User: A loop phenylalanine, touched by two helices of my 82-residue minibinder, marks the site on my target, the S1 motif domain of Archaeoglobus fulgidus translation initiation factor 2 subunit alpha.

Target: GEIVIGTVKRVLDFGAFVSLDEYEGREGMVHISEVASGWIKDIREHVKKGQKVICKVLDVNPKRGHIDLSIK

Starting binder: SDEEKLRTLINILRKILEELKEIKPEERDILFHMFRPFLRYARNIAEAIEREKGKSEEVKRLIREVFRLTEEIRRLIRELEQ

Predicted starting complex, target first:
Amino acid sequence: GEIVIGTVKRVLDFGAFVSLDEYEGREGMVHISEVASGWIKDIREHVKKGQKVICKVLDVNPKRGHIDLSIK
Amino acid sequence: SDEEKLRTLINILRKILEELKEIKPEERDILFHMFRPFLRYARNIAEAIEREKGKSEEVKRLIREVFRLTEEIRRLIRELEQ
């Protein structure tokens, strides 16, 4: 559950990649189900490249480097 | 509507399938990590709609397409990891 500040780097139809501002070189992933409550018709209505977001860390896999984030 | 949701899911699944055809080896780990949860998400929505009563034949066809696409993508990911 750590709260971190991130910058949206890449937006996909089903999620987004977010660089962690406080952890240089670290990047996390936000799945579409973690972008907002309820159904999302178009993820780009909710997140944009360059946008600053406040994220909750859901999971960290240190061996693979995967960081799963939520912004809802 | 249920039909609109299923069509949106199918459109995204088809884009993932196309991306798999050109995925670079260095991208596999991170993109597969993003693809897998979406496959589960799409299947969960389709299964929830499947349990509803009074579905049109079009909705039933779209549900089957979601299941088909998610299984095809899962199979391709497994093949690429070998």

Does F35M make it bind more tightly or more loosely?

Advisor: More tightly, by prediction, so this mutant becomes the incumbent, the design that further mutations build on. Every structure and outcome here is computed, with no measurement behind it. In binder helix 2, Met35 lies against target Phe14 as Phe35 did; its flexible chain may fit that ring better.

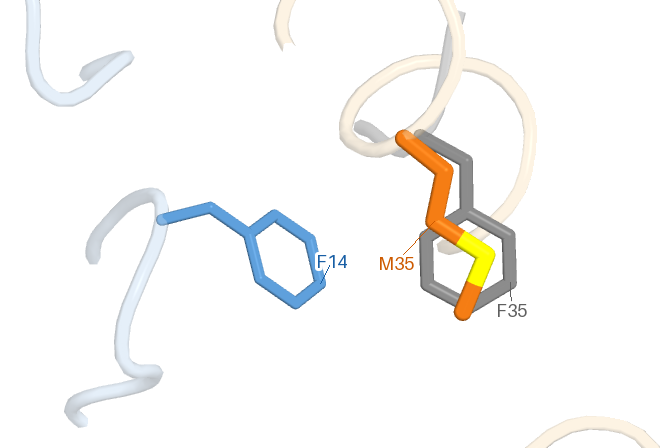
F35M beside target Phe14, with the old side chain gray, the new one orange and the target blue. These views use one predicted model apiece and draw its polar contacts as dashes; some don't hold up in repeat predictions, and the text doesn't count them.

User: Could K15S give a tighter hold?

Advisor: No, the predicted hold stays similar, and the incumbent stands. In binder helix 1, serine trades the salt bridge to target Asp13 for a hydrogen bond, apparently an adequate substitute.

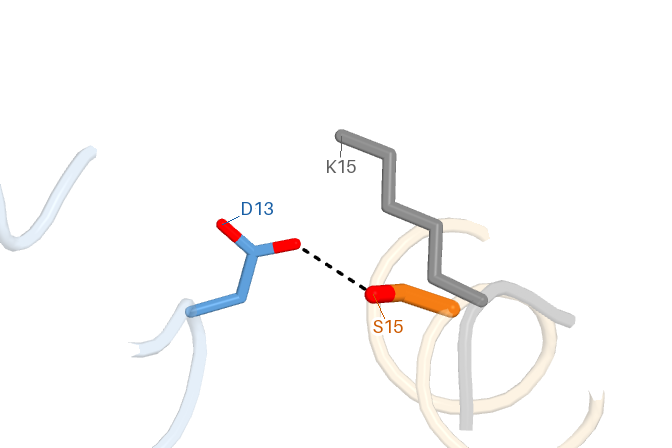
K15S beside target Asp13.

User: I only want improvements. Does K5R+L31F+H33Y+M35Y qualify?

Advisor: It doesn't; predicted binding falls steeply. Binder residue 31 leaves target Phe17, while residue 33 loses its contact with target Met29 and its hydrogen bond to His66. The larger rings may fit these strands poorly. The other mutations keep their partners.

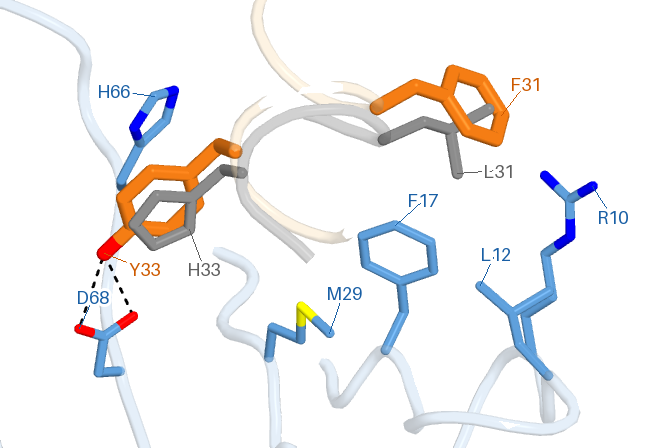
H33Y+L31F with target Phe17, Met29, His66 and Asp68.

User: Is K5L+I16M+D29E+L31Q tighter or looser?

Advisor: Far looser, as modelled. Binder Glu29 preserves the salt bridge to target Arg64, but polar Gln31 gives up target Phe17, and helix 1 loses some contact with target Trp39 and Phe14. Reduced hydrophobic packing is a plausible cause.

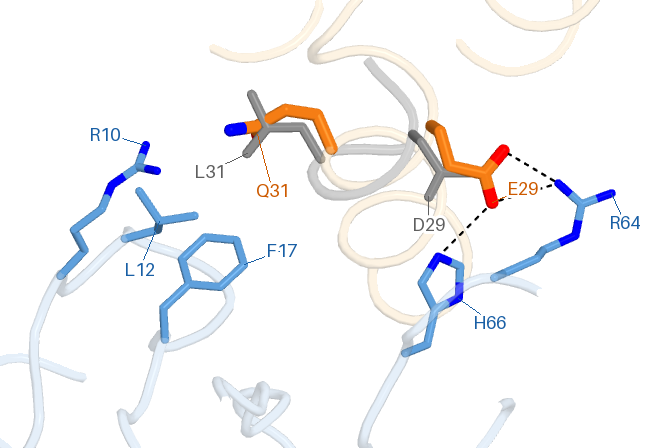
D29E+L31Q with target Phe17, Arg64 and His66.

User: Could M34L strengthen the hold?

Advisor: No, the computed hold is similar, so methionine stays. Leucine still covers target Phe14, Gly15 and Phe17 and exchanges Met29 for His31, suggesting that either hydrophobic side chain suits this central position.

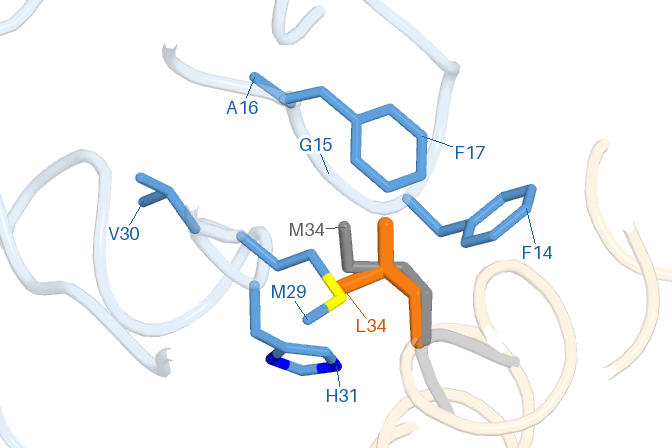
M34L with target Phe14, Gly15, Phe17, Met29 and His31.

User: Does I16Q+E19I+I30D+P37K qualify as an improvement?

Advisor: It does; predicted binding rises, making this the incumbent. Binder Lys37 adds a salt bridge to target Asp68 and a backbone hydrogen bond to His31, and removing proline may steady the helix. Binder Ile19 gives up a salt bridge to target Arg10 and joins binder Gln16 against target Phe14. Binder Asp30 sits near the like charge of target Glu27, so not every mutation necessarily helps.

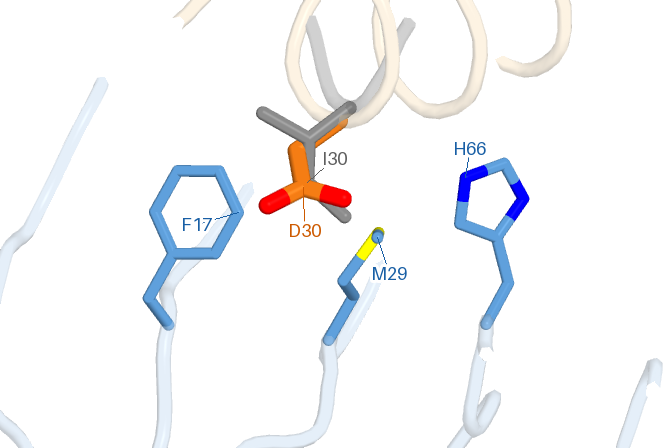
I30D with target Phe17, Met29 and His66.

User: Does K15R+I19F+H33N+F38S bind more tightly or more loosely?

Advisor: Much more loosely, the prediction says. Binder Asn33 lacks histidine's hydrogen bonds to target His66 and Asp68. Binder Ser38 only grazes the surface that phenylalanine covered across target Phe14, His31 and Ile32. Either loss could matter.

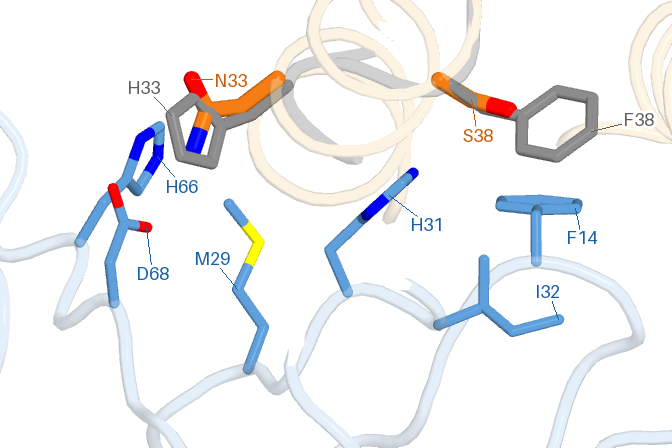
H33N+F38S with target Phe14, His31, Ile32, His66 and Asp68.

User: Could L9Q+D29N+K37A+F38L tighten the hold?

Advisor: No, a far looser hold is expected. The binder cannot be placed reliably, so its new contacts are unknown. The replaced residues had engaged much of the target site, including Trp39, Arg64, Asp68 and Phe14.

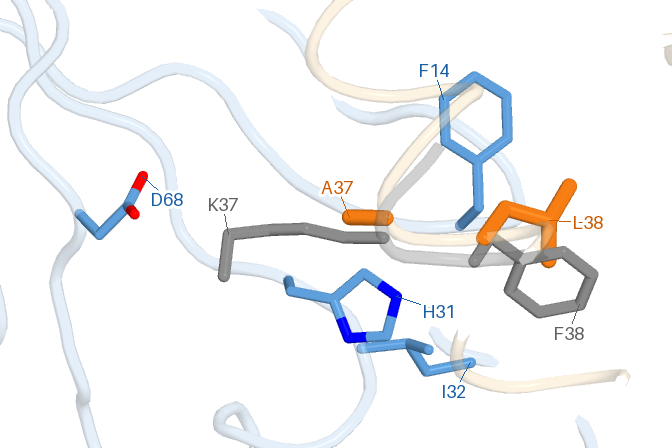
F38L+K37A with target Phe14, His31, Ile32 and Asp68.

User: Does E4K+E27D+D30Y+F38S make the cut?

Advisor: It doesn't; computed binding drops sharply. Binder Tyr30 gains hydrogen bonds to the target backbone, but the shorter Asp27 loses the salt bridge to target Arg10, and binder Ser38 lets go of target His31 and Ile32. The gains apparently cannot cover the losses. Binder residue 4 has no stable contact either way.

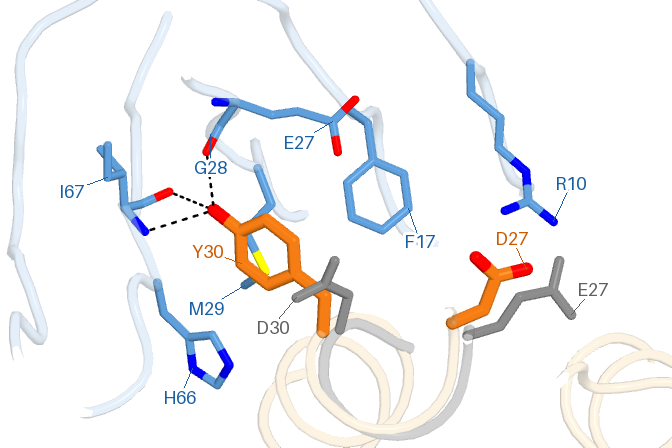
D30Y+E27D with target Arg10, Phe17, Glu27, Met29 and Ile67.

User: Is K15R+E27R+D30E+Y41F tighter or looser than the incumbent?

Advisor: Looser, by prediction. Reversing the charge at binder position 27 moves its salt bridge from target Arg10 to target Glu27. Binder Phe41 touches target Trp39 in place of Ile32, and binder Lys37 loses its backbone hydrogen bond. No single cause stands out.

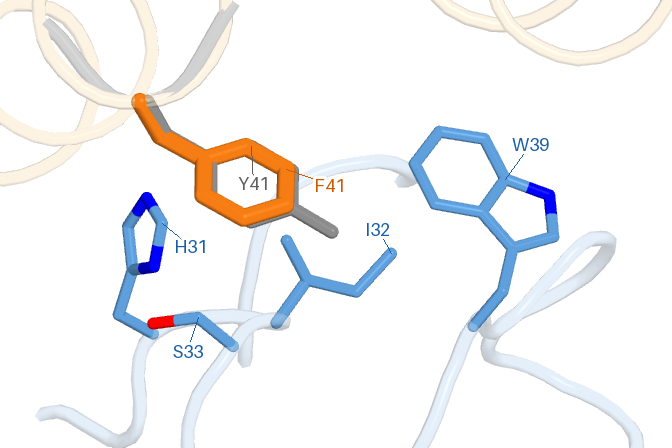
Y41F with target His31, Ile32, Ser33 and Trp39.

User: Could D29N+D30Q+L31M+M34L give a firmer hold?

Advisor: Yes, the modelled hold is tighter, and this mutant becomes the incumbent. Binder Asn29 trades its salt bridge for backbone hydrogen bonds with target Arg64 and His66. Binder Gln30 removes a negative charge near target Glu27 and bonds to the backbone of target Gly65. Binder Met31 spreads across target Leu12, Phe14 and Phe17, while binder Leu34 reaches target His31. Less repulsion and broader packing may both contribute.

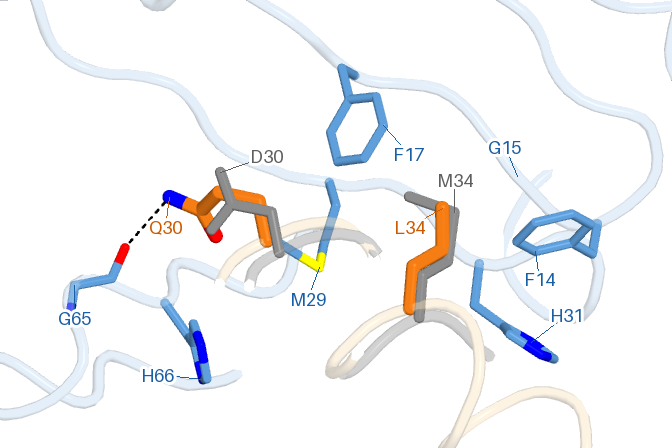
M34L+D30Q with target Phe14, Phe17, Met29, His31 and Gly65.

User: Does T8W+Q30N+K37D+I45K count as a gain?

Advisor: It doesn't; predicted binding goes down. Binder Asp37 faces target Asp68 with a like charge where there was a salt bridge, binder Asn30 misses target Gly65, and binder Lys45 leaves target Trp39. These changes seem to outweigh binder Trp8's new contacts with target Ile32 and Lys41.

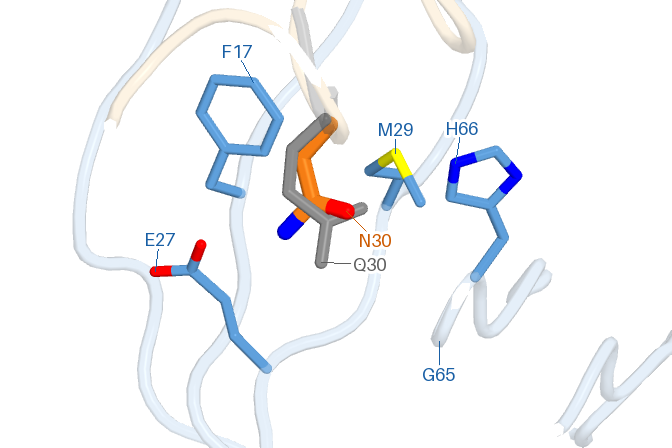
Q30N with target Phe17, Met29 and Gly65.

User: Which way does K5R+K15G+H33D+F38V move binding?

Advisor: It is predicted to be far looser. Binder Asp33 loses histidine's hydrogen bonds and probably repels target Asp68. The smaller binder Val38 retains only target Phe14, and binder Gly15 has no side chain to offer target Asp13.

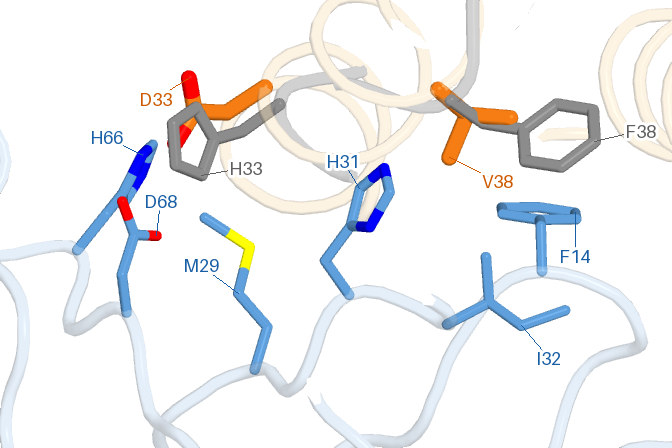
H33D+F38V with target Phe14, His31, Ile32, His66 and Asp68.

User: Could I10V+N29D+L34M+K37P improve the hold?

Advisor: No, the computed hold is looser. Binder Asp29 regains the salt bridge to target Arg64 at the expense of backbone hydrogen bonds, and binder Pro37 cannot pair with target Asp68. The bridge to target Arg10 also goes. These polar losses seem likelier causes than binder Met34, which stays well packed, or Val10, which lies off the interface.

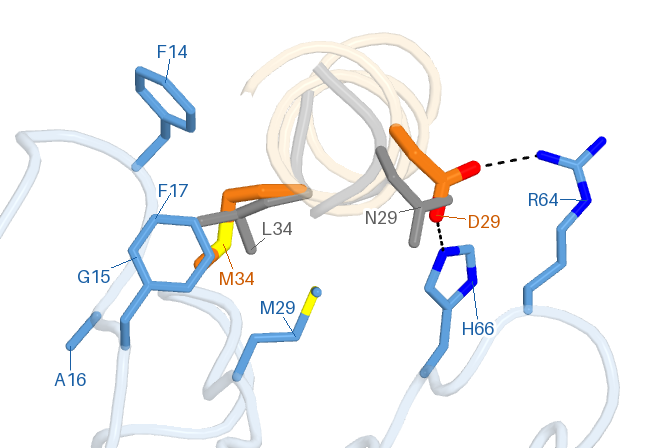
L34M+N29D with target Phe14, Phe17, Met29, Arg64 and His66.

User: Does H33Y alone qualify?

Advisor: It doesn't; expected binding declines. Tyrosine still rests against target Met29, His66 and Asp68 and bonds to Asp68, but the hydrogen bond to His66 disappears, along with some distant contacts. Histidine's compact ring, with its two nitrogens, seems better suited to linking both partners.

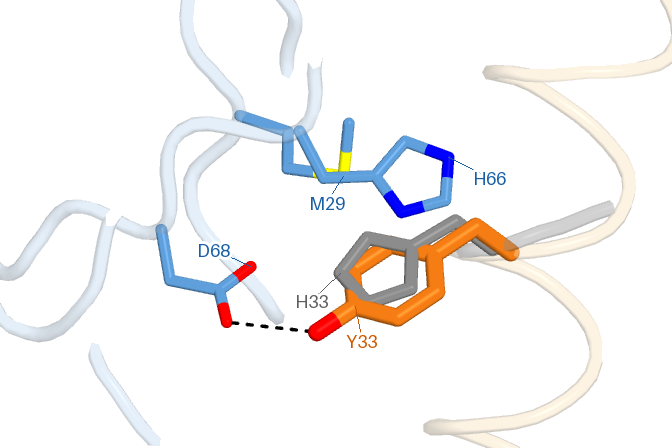
H33Y with target Met29, His66 and Asp68.

User: On this incumbent, is K15S tighter or looser?

Advisor: Neither; it is predicted to bind about as well, and lysine stays. A hydrogen bond again replaces the salt bridge to target Asp13, suggesting that the charge is dispensable.

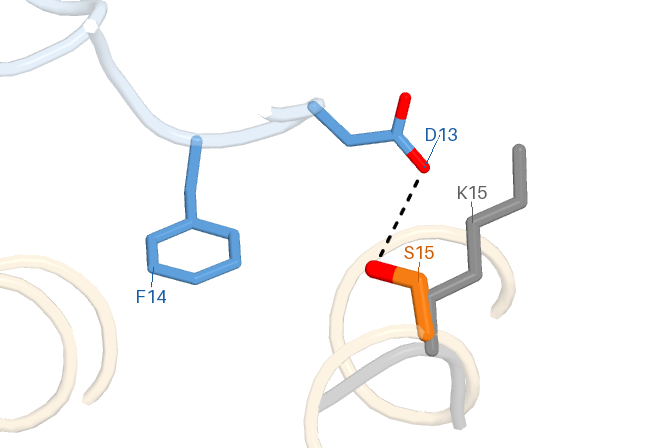
K15S with target Asp13 and Phe14.

User: Could Q30R give a tighter hold?

Advisor: No, the modelled hold stays similar, so glutamine remains. Arginine keeps the packing against target Phe17 and Met29 and forms a salt bridge with target Glu27, but loses the bond to target Gly65. The exchange appears even.

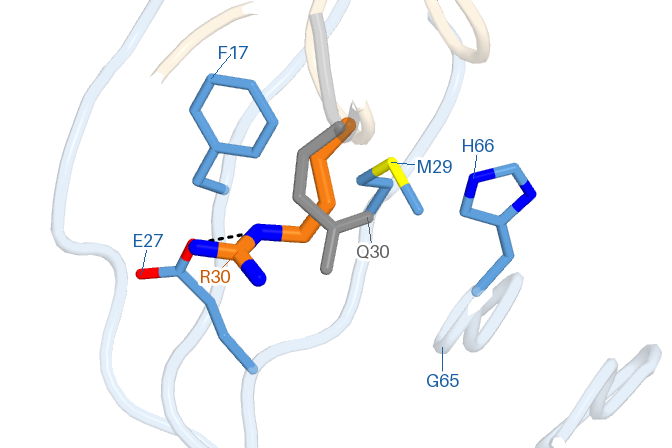
Q30R with target Phe17, Glu27, Met29 and Gly65.

User: Does Y41S earn a place?

Advisor: It doesn't; predicted binding falls. Binder Tyr41 covers target His31, Ile32 and Ser33, whereas serine hardly reaches His31. Binder Ile45 also slips off target Trp39, so the large ring probably supports this end of the interface.

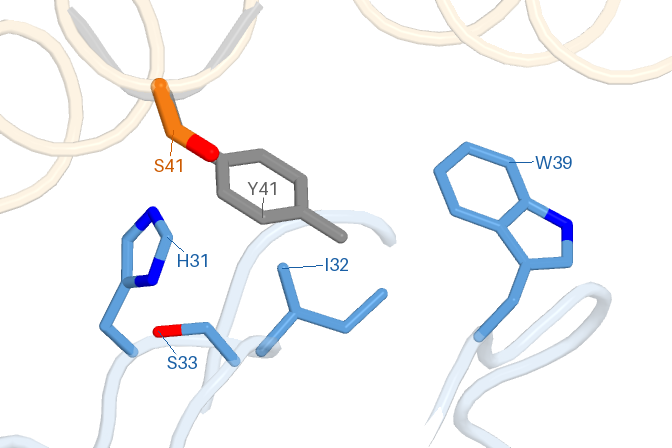
Y41S with target His31, Ile32, Ser33 and Trp39.

User: Does N29D+Q30T+L34M+K37P bind more tightly or more loosely?

Advisor: More loosely, as computed. Binder Pro37 again forfeits the salt bridge to target Asp68, while binder Asp29 and Thr30 lose the backbone hydrogen bonds along target Arg64, Gly65 and His66. The restored salt bridge to Arg64 apparently does not compensate.

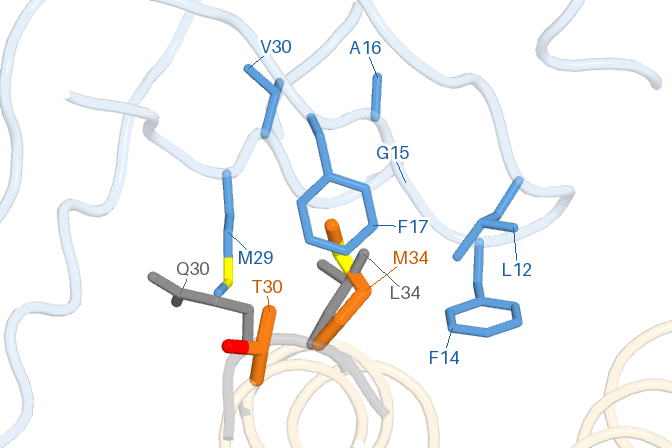
L34M+Q30T with target Phe14, Gly15, Phe17 and Met29.

User: Which design comes out best overall?

Advisor: The incumbent, carrying I16Q+E19I+D29N+I30Q+L31M+M34L+F35M+P37K, which is predicted to bind far better than the start.

Final binder: SDEEKLRTLINILRKQLEILKEIKPEERNQMFHLMRKFLRYARNIAEAIEREKGKSEEVKRLIREVFRLTEEIRRLIRELEQ

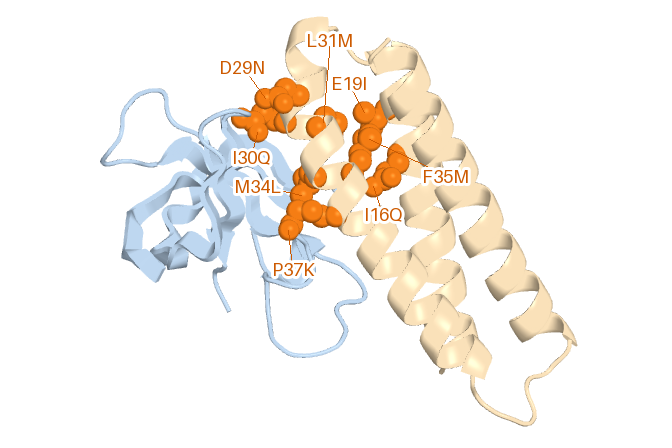
The final complex, with the target pale blue, the binder pale orange and side chains that differ from the start as orange spheres.

User: What does this target want from a binder?

Advisor: The predictions favor hydrophobic cover over target Phe14 and Phe17, supplied by binder Met31, Met35, Phe38 and either leucine or methionine at 34. Only Met35 shows a gain in isolation. They also favor a large ring at binder position 41 against target His31 to Ser33, with nonpolar residues such as binder Leu9 and Ile45 beside target Trp39.

On the polar side, the preferred binder has His33 linking target His66 and Asp68, Lys37 pairing with that same aspartate, and Glu27 facing target Arg10. Neutral amides at binder positions 29 and 30 reach the target backbone, although arginine does about as well at 30, as does serine in place of binder Lys15.

The predictions argue against tyrosine at binder position 33 and serine at 41. With less certainty, because these changes come only in combinations, they also disfavor acids near target Asp68, proline at binder position 37 and shrinking binder Phe38.